Designing a minibinder for a fungal ricin B lectin domain protein

The target is a ricin B lectin domain-containing protein from Physalacriaceae.

Target sequence: MHDLQPGIHTIQFAVPNPERRKAYTVELSGQDSKTIIGYPCHEGKNQQWEFATLGAGYSIRNVRNGSYMSIDFKESSPEFRPQVIASSFPAVFYVKLHEAADGVYRILSNSEYGFSMDIQAEGLAPVFLSKHRSNTDSSQLWTLRRLRECEDAPLSSSAVQLATHMSNITIMPATVKTVRGSVVSNTGDAFTAVFNIDGKQHVFVATIGDGAHSPPFYSFTTVTLSYEHIGDLSGPYKFSVTVDSNLSISAAKDERGWKMHGSLASAVAPPARISNVEGTWFST

Starting minibinder: MERIKAKALKPNGEPVEVEVVDPKGKPLKVAYVLQKNKKGELILTLIVQDEEGNELFAAQMDAEGNVALLSDDIEALFETIKDMKRIFKELMK

A model of the two together, with the target as the first chain:
């Protein structure tokens, strides 16, 4: 198992430069809150990054302002070196161990070796993605150090647990039909589901939560819709969402309804349950 | 690069036919959905599925072109993102 422990880390250059007096680390620029650069270490919050599971990889969130590392798709260069920038939207990064003894990793935009987080050796420059290079003195190597390793062990947290069983997932009658489809909620508040049934797209759109307390969801690759009658896939619904290692959504009007269920590539922790969500089915 | 026709959904639920890039030339089911989040900001969602309904690709984009995505192939994404930006503009009225 080579998974990085989720938590707040620094992202330091792994290859030393004898011309530097301090280790260099990845920082959200204080000048524009968008550019991500290499900068001398000072452990300020803009140099602290929260790694959380997202699909088969991680989201990387800046502690200072809550923005995510993402990929700048606005430019292509002759060398195809897109910058890593801050965004309100996450991208998935894959963390692969290079050297266990020193905590040295590669941070990839691909689950297989394709493009890797990189920087100019001088630092003080934007972080970018470049094609993977296998050499061991690579600017694509990063030391990930967890900041909360202090032996002042946290006392047991007050467990505010949102893991409420939906004890009565409405079981559809024996004529239930199923279809596979997709759910996307990478923004954490704009929810979209698409199912193709008998040559038509059925699309469910929703906004999730009450804004102040809405946990983000991340994209699901495979979801099964269960429904009794195609006519139930129209119009507005109130529904509940449960997310842990699975996504579960159910809605009913009178004695009929529908539900969605899918497995996550990695569990959401802590588990989340959201109620009082409204959404609408359309067909195209 | 081949272009195919797909349906896009406006925020009011109106379907509109659009032309999209098919970078692989395979039969795919493509959905574009323009919706508003709780803050009233427009979000464009792209979902690409195979004929069985399995998700092959998905992305969400805001009006400023910021992209939220799960994908292993960022080079292929640049053409798709260019299409998403174009379709975003076509659906805004």
């Amino acid at each position: 198992m080579h998974d990085l422990q989720p938590g707040i880390h620094t992202i330091q250059f792994a290859v030393p430069n004898p011309e530097r007096r301090k280790a260099y680390t990845v920082e959200l620029s204080g000048q524009d809150s968008k550019t991500i650069i290499g900068y001398p270490c000072h452990e300020g919050k803009n140099q602290q990054w929260e790694f959380a599971t997202l699909g088969a990889g991680y989201s990387i969130r800046n502690v200072r302002n809550g923005s995510y590392m993402s990929i700048d798709f606005k430019e292509s260069s002759p060398e195809f070196r897109p910058q890593v920038i801050a965004s309100s939207f996450p991208a998935v990064f894959y963390v692969k161990l290079h050297e266990a003894a020193d905590g040295v990793y590669r941070i990839l935009s691909n689950s297989e070796y394709g493009f890797s987080m990189d920087i100019q050796a001088e630092g003080l420059a934007p972080v970018f993605l470049s094609k993977h290079r296998s050499n061991t003195d690579s600017s694509q190597l990063w030391t990930l150090r967890r900041l909360r390793e202090c032996e002042d062990a946290p006392l047991s947290s007050s467990a505010v647990q949102l893991a409420t069983h939906m004890s009565n997932i409405t079981i559809m009658p024996a004529t239930v039909k199923t279809v596979r489809g997709s759910v996307v909620s990478n923004t954490g508040d704009a929810f979209t589901a698409v199912f193709n049934i008998d040559g038509k797209q059925h699309v469910f759109v929703a906004t999730i939560g009450d804004g102040a307390h809405s946990p983000p969801f991340y994209s699901f690759t495979t979801v099964t819709l269960s429904y009794e009658h195609i006519g139930d896939l129209s119009g507005p619904y109130k529904f509940s969402v449960t997310v842990d290692s699975n996504l579960s959504i159910s809605a009913a009007k009178d004695e009929r309804g529908w539900k969605m269920h899918g497995s996550l590539a990695s569990a959401v922790a802590p588990p989340a349950r959201i109620s009082n969500v409204e959404g609408t089915w359309f067909s195209t | 690069m081949e272009r195919i026709k797909a349906k896009a959904l406006k925020p009011n639920g109106e379907p509109v036919e659009v032309e999209v890039v098919d970078p692989k030339g395979k039969p795919l089911k493509v959905a574009y959905v323009l919706q508003k989040n709780k803050k009233g900001e427009l979000i464009l969602t792209l979902i690409v599925q195979d004929e069985e309904g399995n998700e092959l690709f998905a992305a969400q984009m805001d009006a400023e072109g910021n992209v939220a995505l799960l994908s292993d192939d960022i080079e292929a994404l640049f053409e798709t993102i260019k299409d998403m930006k174009r379709i975003f503009k076509e659906l805004m009225k």

Nothing here was measured in an experiment: all structures and effects on binding are computational predictions.

Q: What happens if the starting binder has glutamine 35 changed to leucine and aspartate 72 to lysine?

A: The pair is predicted to be strongly deleterious, and the starting design remains the incumbent. Gln35, on the binder's third strand, hydrogen-bonds to the target's Thr192 and the backbone of Ala206, while Asp72, in a loop, bonds to the target's Asn110 and Ser111. Leucine's side chain cannot form hydrogen bonds, and lysine reverses the charge. The edited binder cannot be placed reliably on the target, and either edit could be responsible.

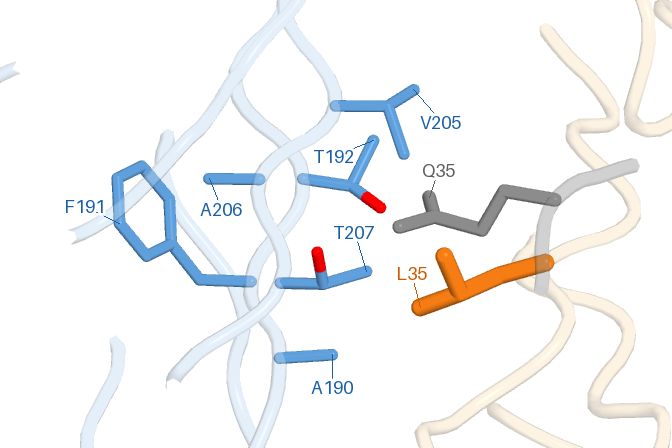
Glutamine 35 to leucine near the target's Thr192, Val205 and Ala206, with the old side chain gray, the new one orange and target residues blue. Dashes in these pictures mark polar contacts in a single prediction; the text follows the consensus of the predictions, so the two can differ.

Q: How does the binder fare with asparagine 37 to tyrosine and asparagine 54 to histidine?

A: It underperforms badly in silico. In the incumbent, Asn37 on the third strand rests against the target's Asp189, and Asn54 in a loop hydrogen-bonds to the target's Arg180. Both edits put a ring in place of a small amide, which may crowd these polar sites, but there is no trustworthy model of the complex to check.

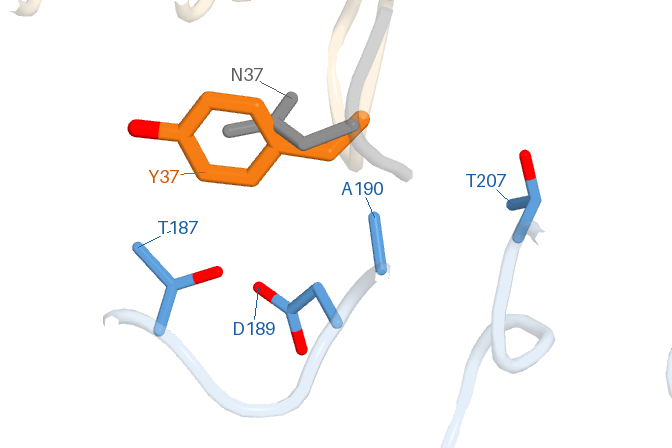
Asparagine 37 to tyrosine beside the target's Thr187, Asp189 and Thr207.

Q: What about leucine 9 to valine with alanine 58 to phenylalanine?

A: Together they are expected to hurt severely. Leu9, on the binder's first strand, lies against the target's Val203 and Thr284, and Ala58, on the fifth, only grazes the target's Val184 and Ser219. Valine may be too short, or phenylalanine too large for the gap. The binding arrangement becomes uncertain, so both remain guesses.

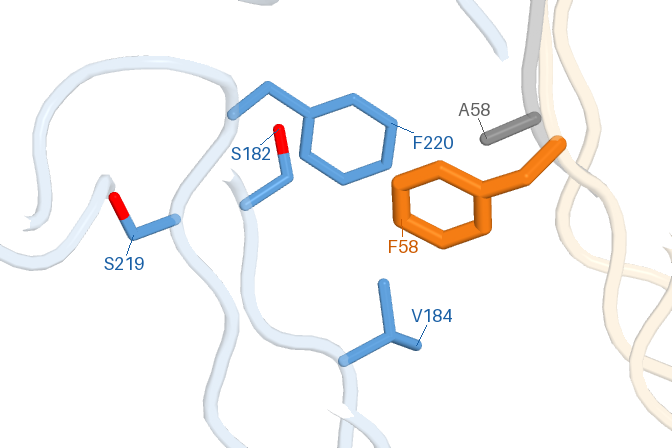
Alanine 58 to phenylalanine near the target's Ser182, Val184, Ser219 and Phe220.

Q: What does glutamate 55 to glutamine do?

A: This edit is predicted to be beneficial, and the design becomes the incumbent. Glu55, in a binder loop, touched the target's Ser182 and Thr221 and shared a backbone hydrogen bond with the latter. Gln55 stays against Ser182, leaves Thr221 and bonds to the backbone of the target's Ser219. The binder's Leu70 also picks up the target's Tyr218. Unlike a charged carboxylate, an amide can donate a hydrogen bond to a backbone carbonyl, which plausibly explains the gain.

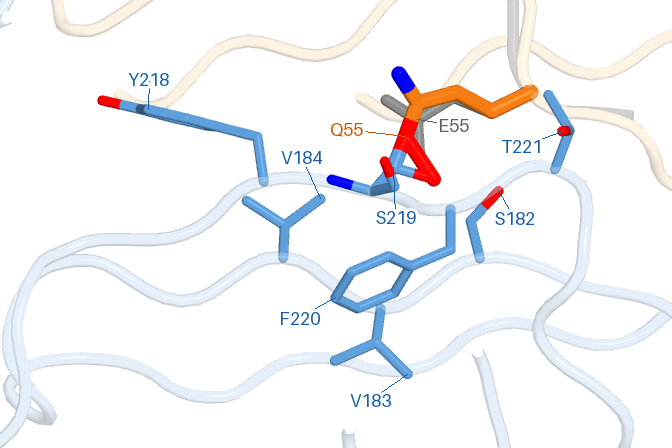
Glutamate 55 to glutamine among the target's Ser182, Ser219 and Thr221.

Q: With Gln55 in place, what comes of threonine 45 to isoleucine and glutamine 60 to threonine?

A: The design underperforms the incumbent in silico. On the binder's fourth strand, Ile45 keeps threonine's contact with the target's Val184 and Thr192 but lacks the hydroxyl that bonded to Thr192. On the fifth strand, Gln60 lay against the target's Val184 and Asn186 and bonded to the backbone of Ala190, whereas the shorter Thr60 makes only a hydrogen bond to Asn186. The lost hydroxyl, the shorter reach or both may account for the decline.

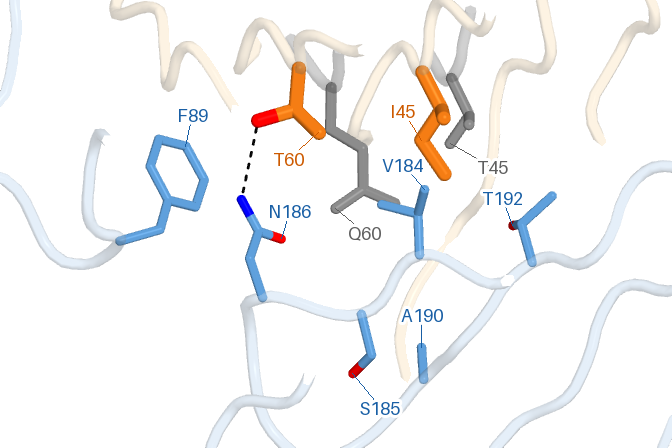
Threonine 45 to isoleucine and glutamine 60 to threonine near the target's Val184, Asn186, Ala190 and Thr192.

Q: How do asparagine 12 to leucine and lysine 38 to methionine play out?

A: They are predicted to be highly deleterious. Both sit in binder loops. Residue 12 just brushes the target's Phe282 in either form. Lys38 touched the target's Thr207 and Gly209, and Met38 extends this to Asp189, Asp210 and Gly211. Elsewhere, the binder's Pro15 gains the target's Val203 and Phe282 as Leu9 loses them, and its Val30 loses a backbone hydrogen bond to the target's Gln201. Removing a positive charge near aspartates may be costly, though the contacts do not clearly explain so large a drop.

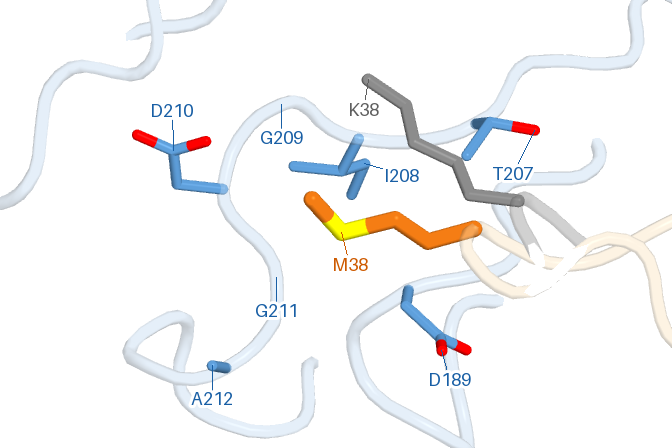
Lysine 38 to methionine beside the target's Asp189, Thr207, Gly209 and Asp210.

Q: What is the effect of asparagine 66 to arginine?

A: It is predicted to be neutral, and the incumbent stays. Asn66, on the binder's sixth strand, had little contact with the target. Arg66 reaches the target's Ile85 and Ser87 but brings its positive charge close to the target's Lys34. Added contact and repulsion may roughly cancel.

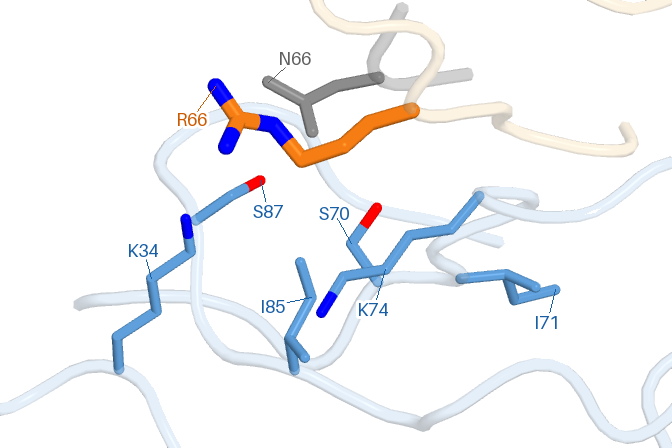
Asparagine 66 to arginine near the target's Lys34, Ile85 and Ser87.

Q: What if valine 33 goes to leucine and valine 67 to alanine?

A: This design falls far behind in silico. Val33, on the binder's third strand, sits against the target's Thr192 and Val203, and Val67, on the sixth, meets the target's Phe73. Valine suits strands well, and both edits give it up, one adding bulk and the other removing nonpolar surface. No dependable complex emerges to show which matters.

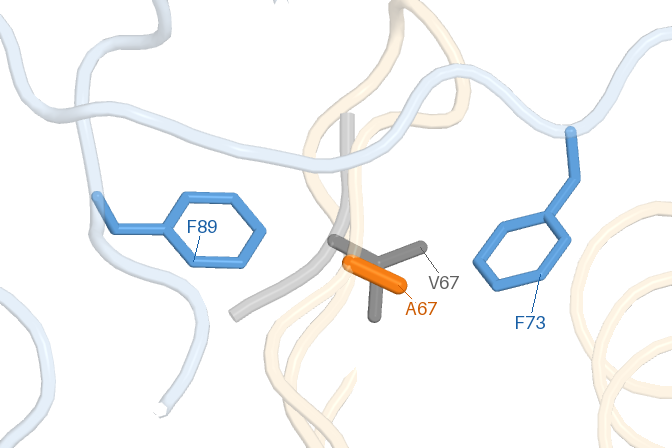
Valine 67 to alanine near the target's Phe73 and Phe89.

Q: Where do glutamine 35 to aspartate and methionine 61 to alanine leave the binder?

A: They are expected to hurt greatly, and its position on the target becomes unclear. In the incumbent, Gln35 lies against the target's Ala190 and Val205 and hydrogen-bonds to Thr192 and the backbones of Phe191 and Ala206. Aspartate is shorter and charged, so it probably cannot reproduce that network. Met61, on the fifth strand, scarcely meets the target's Phe89, but trimming it could affect the binder's own fold.

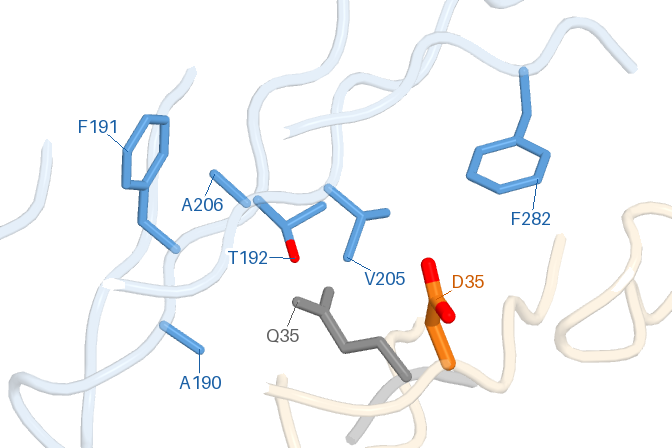
Glutamine 35 to aspartate near the target's Phe191, Thr192 and Ala206.

Q: And glutamine 35 to glutamate, on its own?

A: The edit is predicted to be strongly deleterious, again leaving no reliable complex. Glutamate has nearly glutamine's shape, so size is an unlikely cause. The target's Thr192 and nearby backbone seem to need a neutral side chain that can donate hydrogen bonds. Leucine and aspartate cannot donate either, which fits the earlier designs edited at this position.

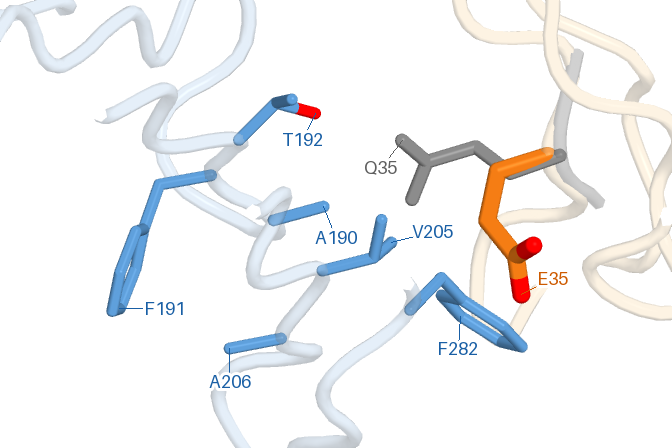
Glutamine 35 to glutamate near the target's Phe191, Thr192, Val205 and Ala206.

Q: How does valine 33 to methionine compare with the incumbent?

A: It underperforms by a wide margin in silico. Met33 keeps the target's Val203 and reaches Val205 and Phe282, but leaves Thr192. The binder's Thr45 also loses its hydrogen bond to Thr192, and its Ile47 loses the target's Ser182. A longer side chain here may disturb how the binder's sheet sits, a reading consistent with the design that carried leucine 33.

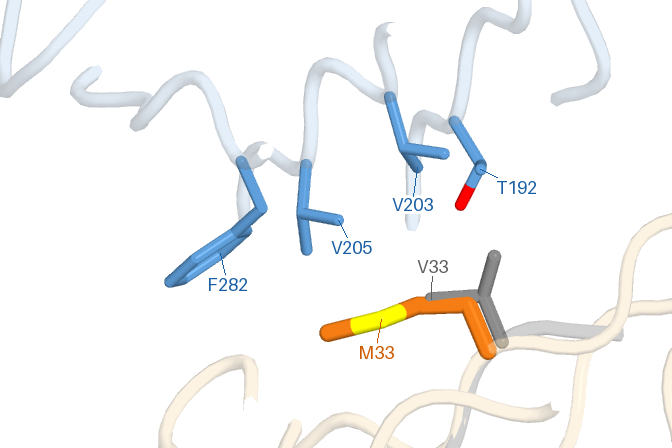
Valine 33 to methionine among the target's Thr192, Val203, Val205 and Phe282.

Q: What follows from leucine 70 to methionine and phenylalanine 78 to leucine?

A: The pair is expected to make little difference and is not kept. In a binder loop, residue 70 trades the target's Val92 and Tyr218 for Asn186 and Phe220. On the binder's helix, Leu78 keeps the target's Phe80 but loses Phe73. Both replacements remain hydrophobic, which may be why they are tolerated, although opposing effects could also cancel.

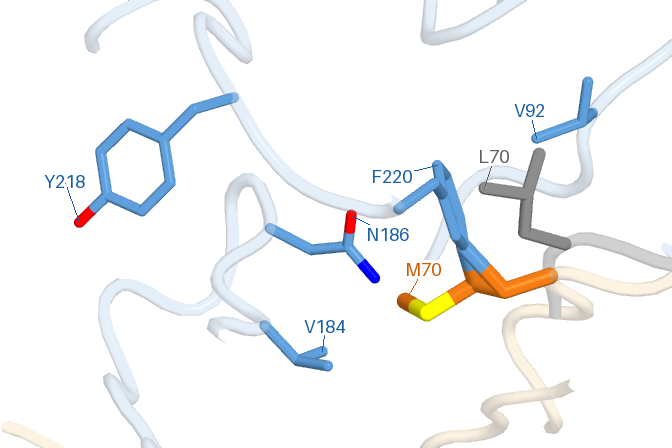
Leucine 70 to methionine near the target's Val92, Asn186, Tyr218 and Phe220.

Q: What happens with asparagine 54 to aspartate and leucine 69 to serine?

A: These loop edits are expected to help, and both pass into the new incumbent. Asn54, by now only grazing the target's Arg180, becomes an aspartate that forms a salt bridge with it. Ser69 gives up leucine's contact with the target's Phe73 and makes only faint contacts of its own. Meanwhile, on the binder's helix, Leu77 meets Phe73 and Phe78 gains the target's Ile71 and Pro82. The charge pairing and a better seated helix are both plausible causes, and neither edit is tested alone.

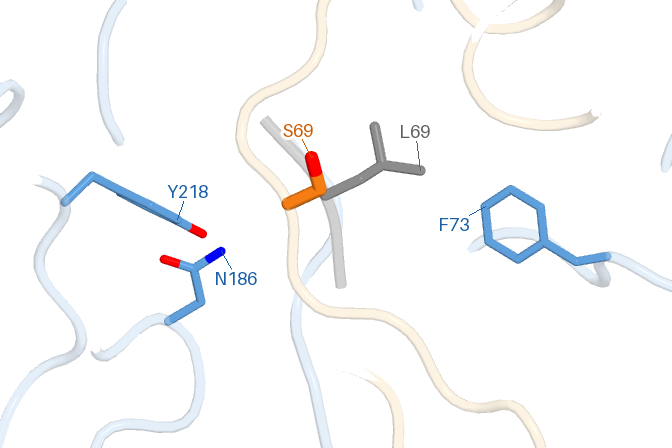
Leucine 69 to serine near the target's Phe73, Asn186 and Tyr218.

Q: From there, what does glutamine 49 to arginine do?

A: It is predicted to be deleterious. Gln49, on the binder's fourth strand, touches the target's Ser182 and hydrogen-bonds to Asn196 and the backbone of Val194. Arg49 retains only the Asn196 bond. New bonds elsewhere, such as one from the binder's Asn37 to the target's Asp189, apparently do not compensate. Arginine is probably too long to sit where the amide does.

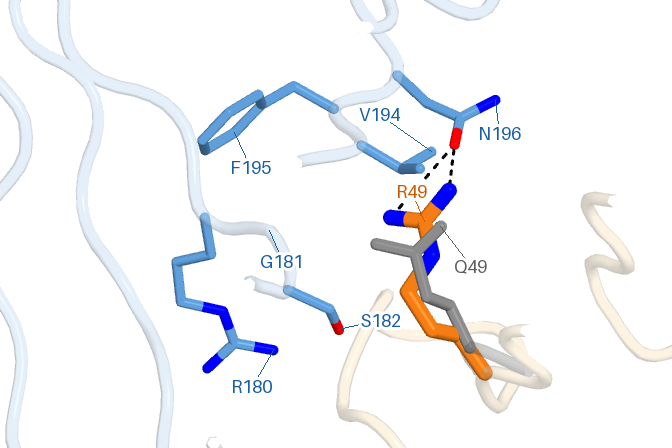
Glutamine 49 to arginine near the target's Arg180, Ser182, Val194 and Asn196.

The best design overall carries glutamate 55 to glutamine, asparagine 54 to aspartate and leucine 69 to serine. It far outperforms the starting design in silico, and its interface is modelled with confidence.

Final sequence: MERIKAKALKPNGEPVEVEVVDPKGKPLKVAYVLQKNKKGELILTLIVQDEEGDQLFAAQMDAEGNVASLSDDIEALFETIKDMKRIFKELMK

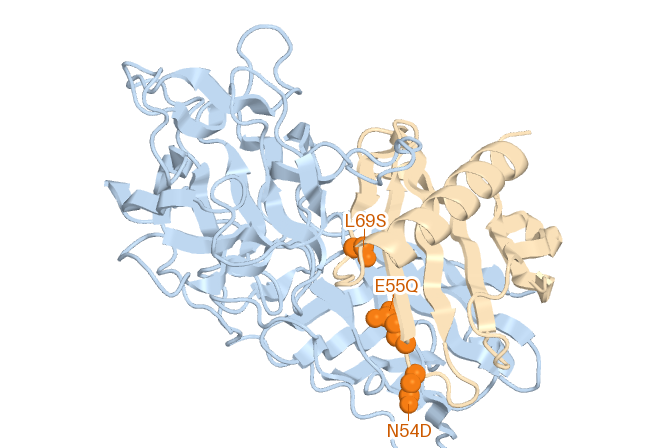
The final complex, with the target pale blue, the binder pale orange and side chains that differ from the start as orange spheres.

For this target, the predictions favor a binder sheet that combines compact side chains with well-placed hydrogen bonds. The clearest preferences, each tested alone, are Val33 against the target's Thr192 and Val203, Gln35 bonding to Thr192 and the Ala206 backbone, Gln49 bonding to Asn196 and the Val194 backbone, and Gln55 bonding to the Ser219 backbone.

Evidence from paired edits is less certain. It supports the binder's Asp54 opposite the target's Arg180, together with a small residue at 69, and keeping the binder's Thr45, Gln60 and Lys38 by the target's Thr192, Asn186 and Gly209, respectively. In the final model, the binder's Asp72 also bonds to the target's Asn110 and Ser111, and its hydrophobic Val67, Ile74, Leu77, Phe78 and Ile81 cover the patch around the target's Phe73 and Phe80. Binder positions 66, 70 and 78 appear to allow some variation.

The predictions argue against a negative charge at 35 or 55, a longer side chain at 33 and arginine at 49. Reaching more target residues is not expected to help in itself, particularly when existing hydrogen bonds are lost.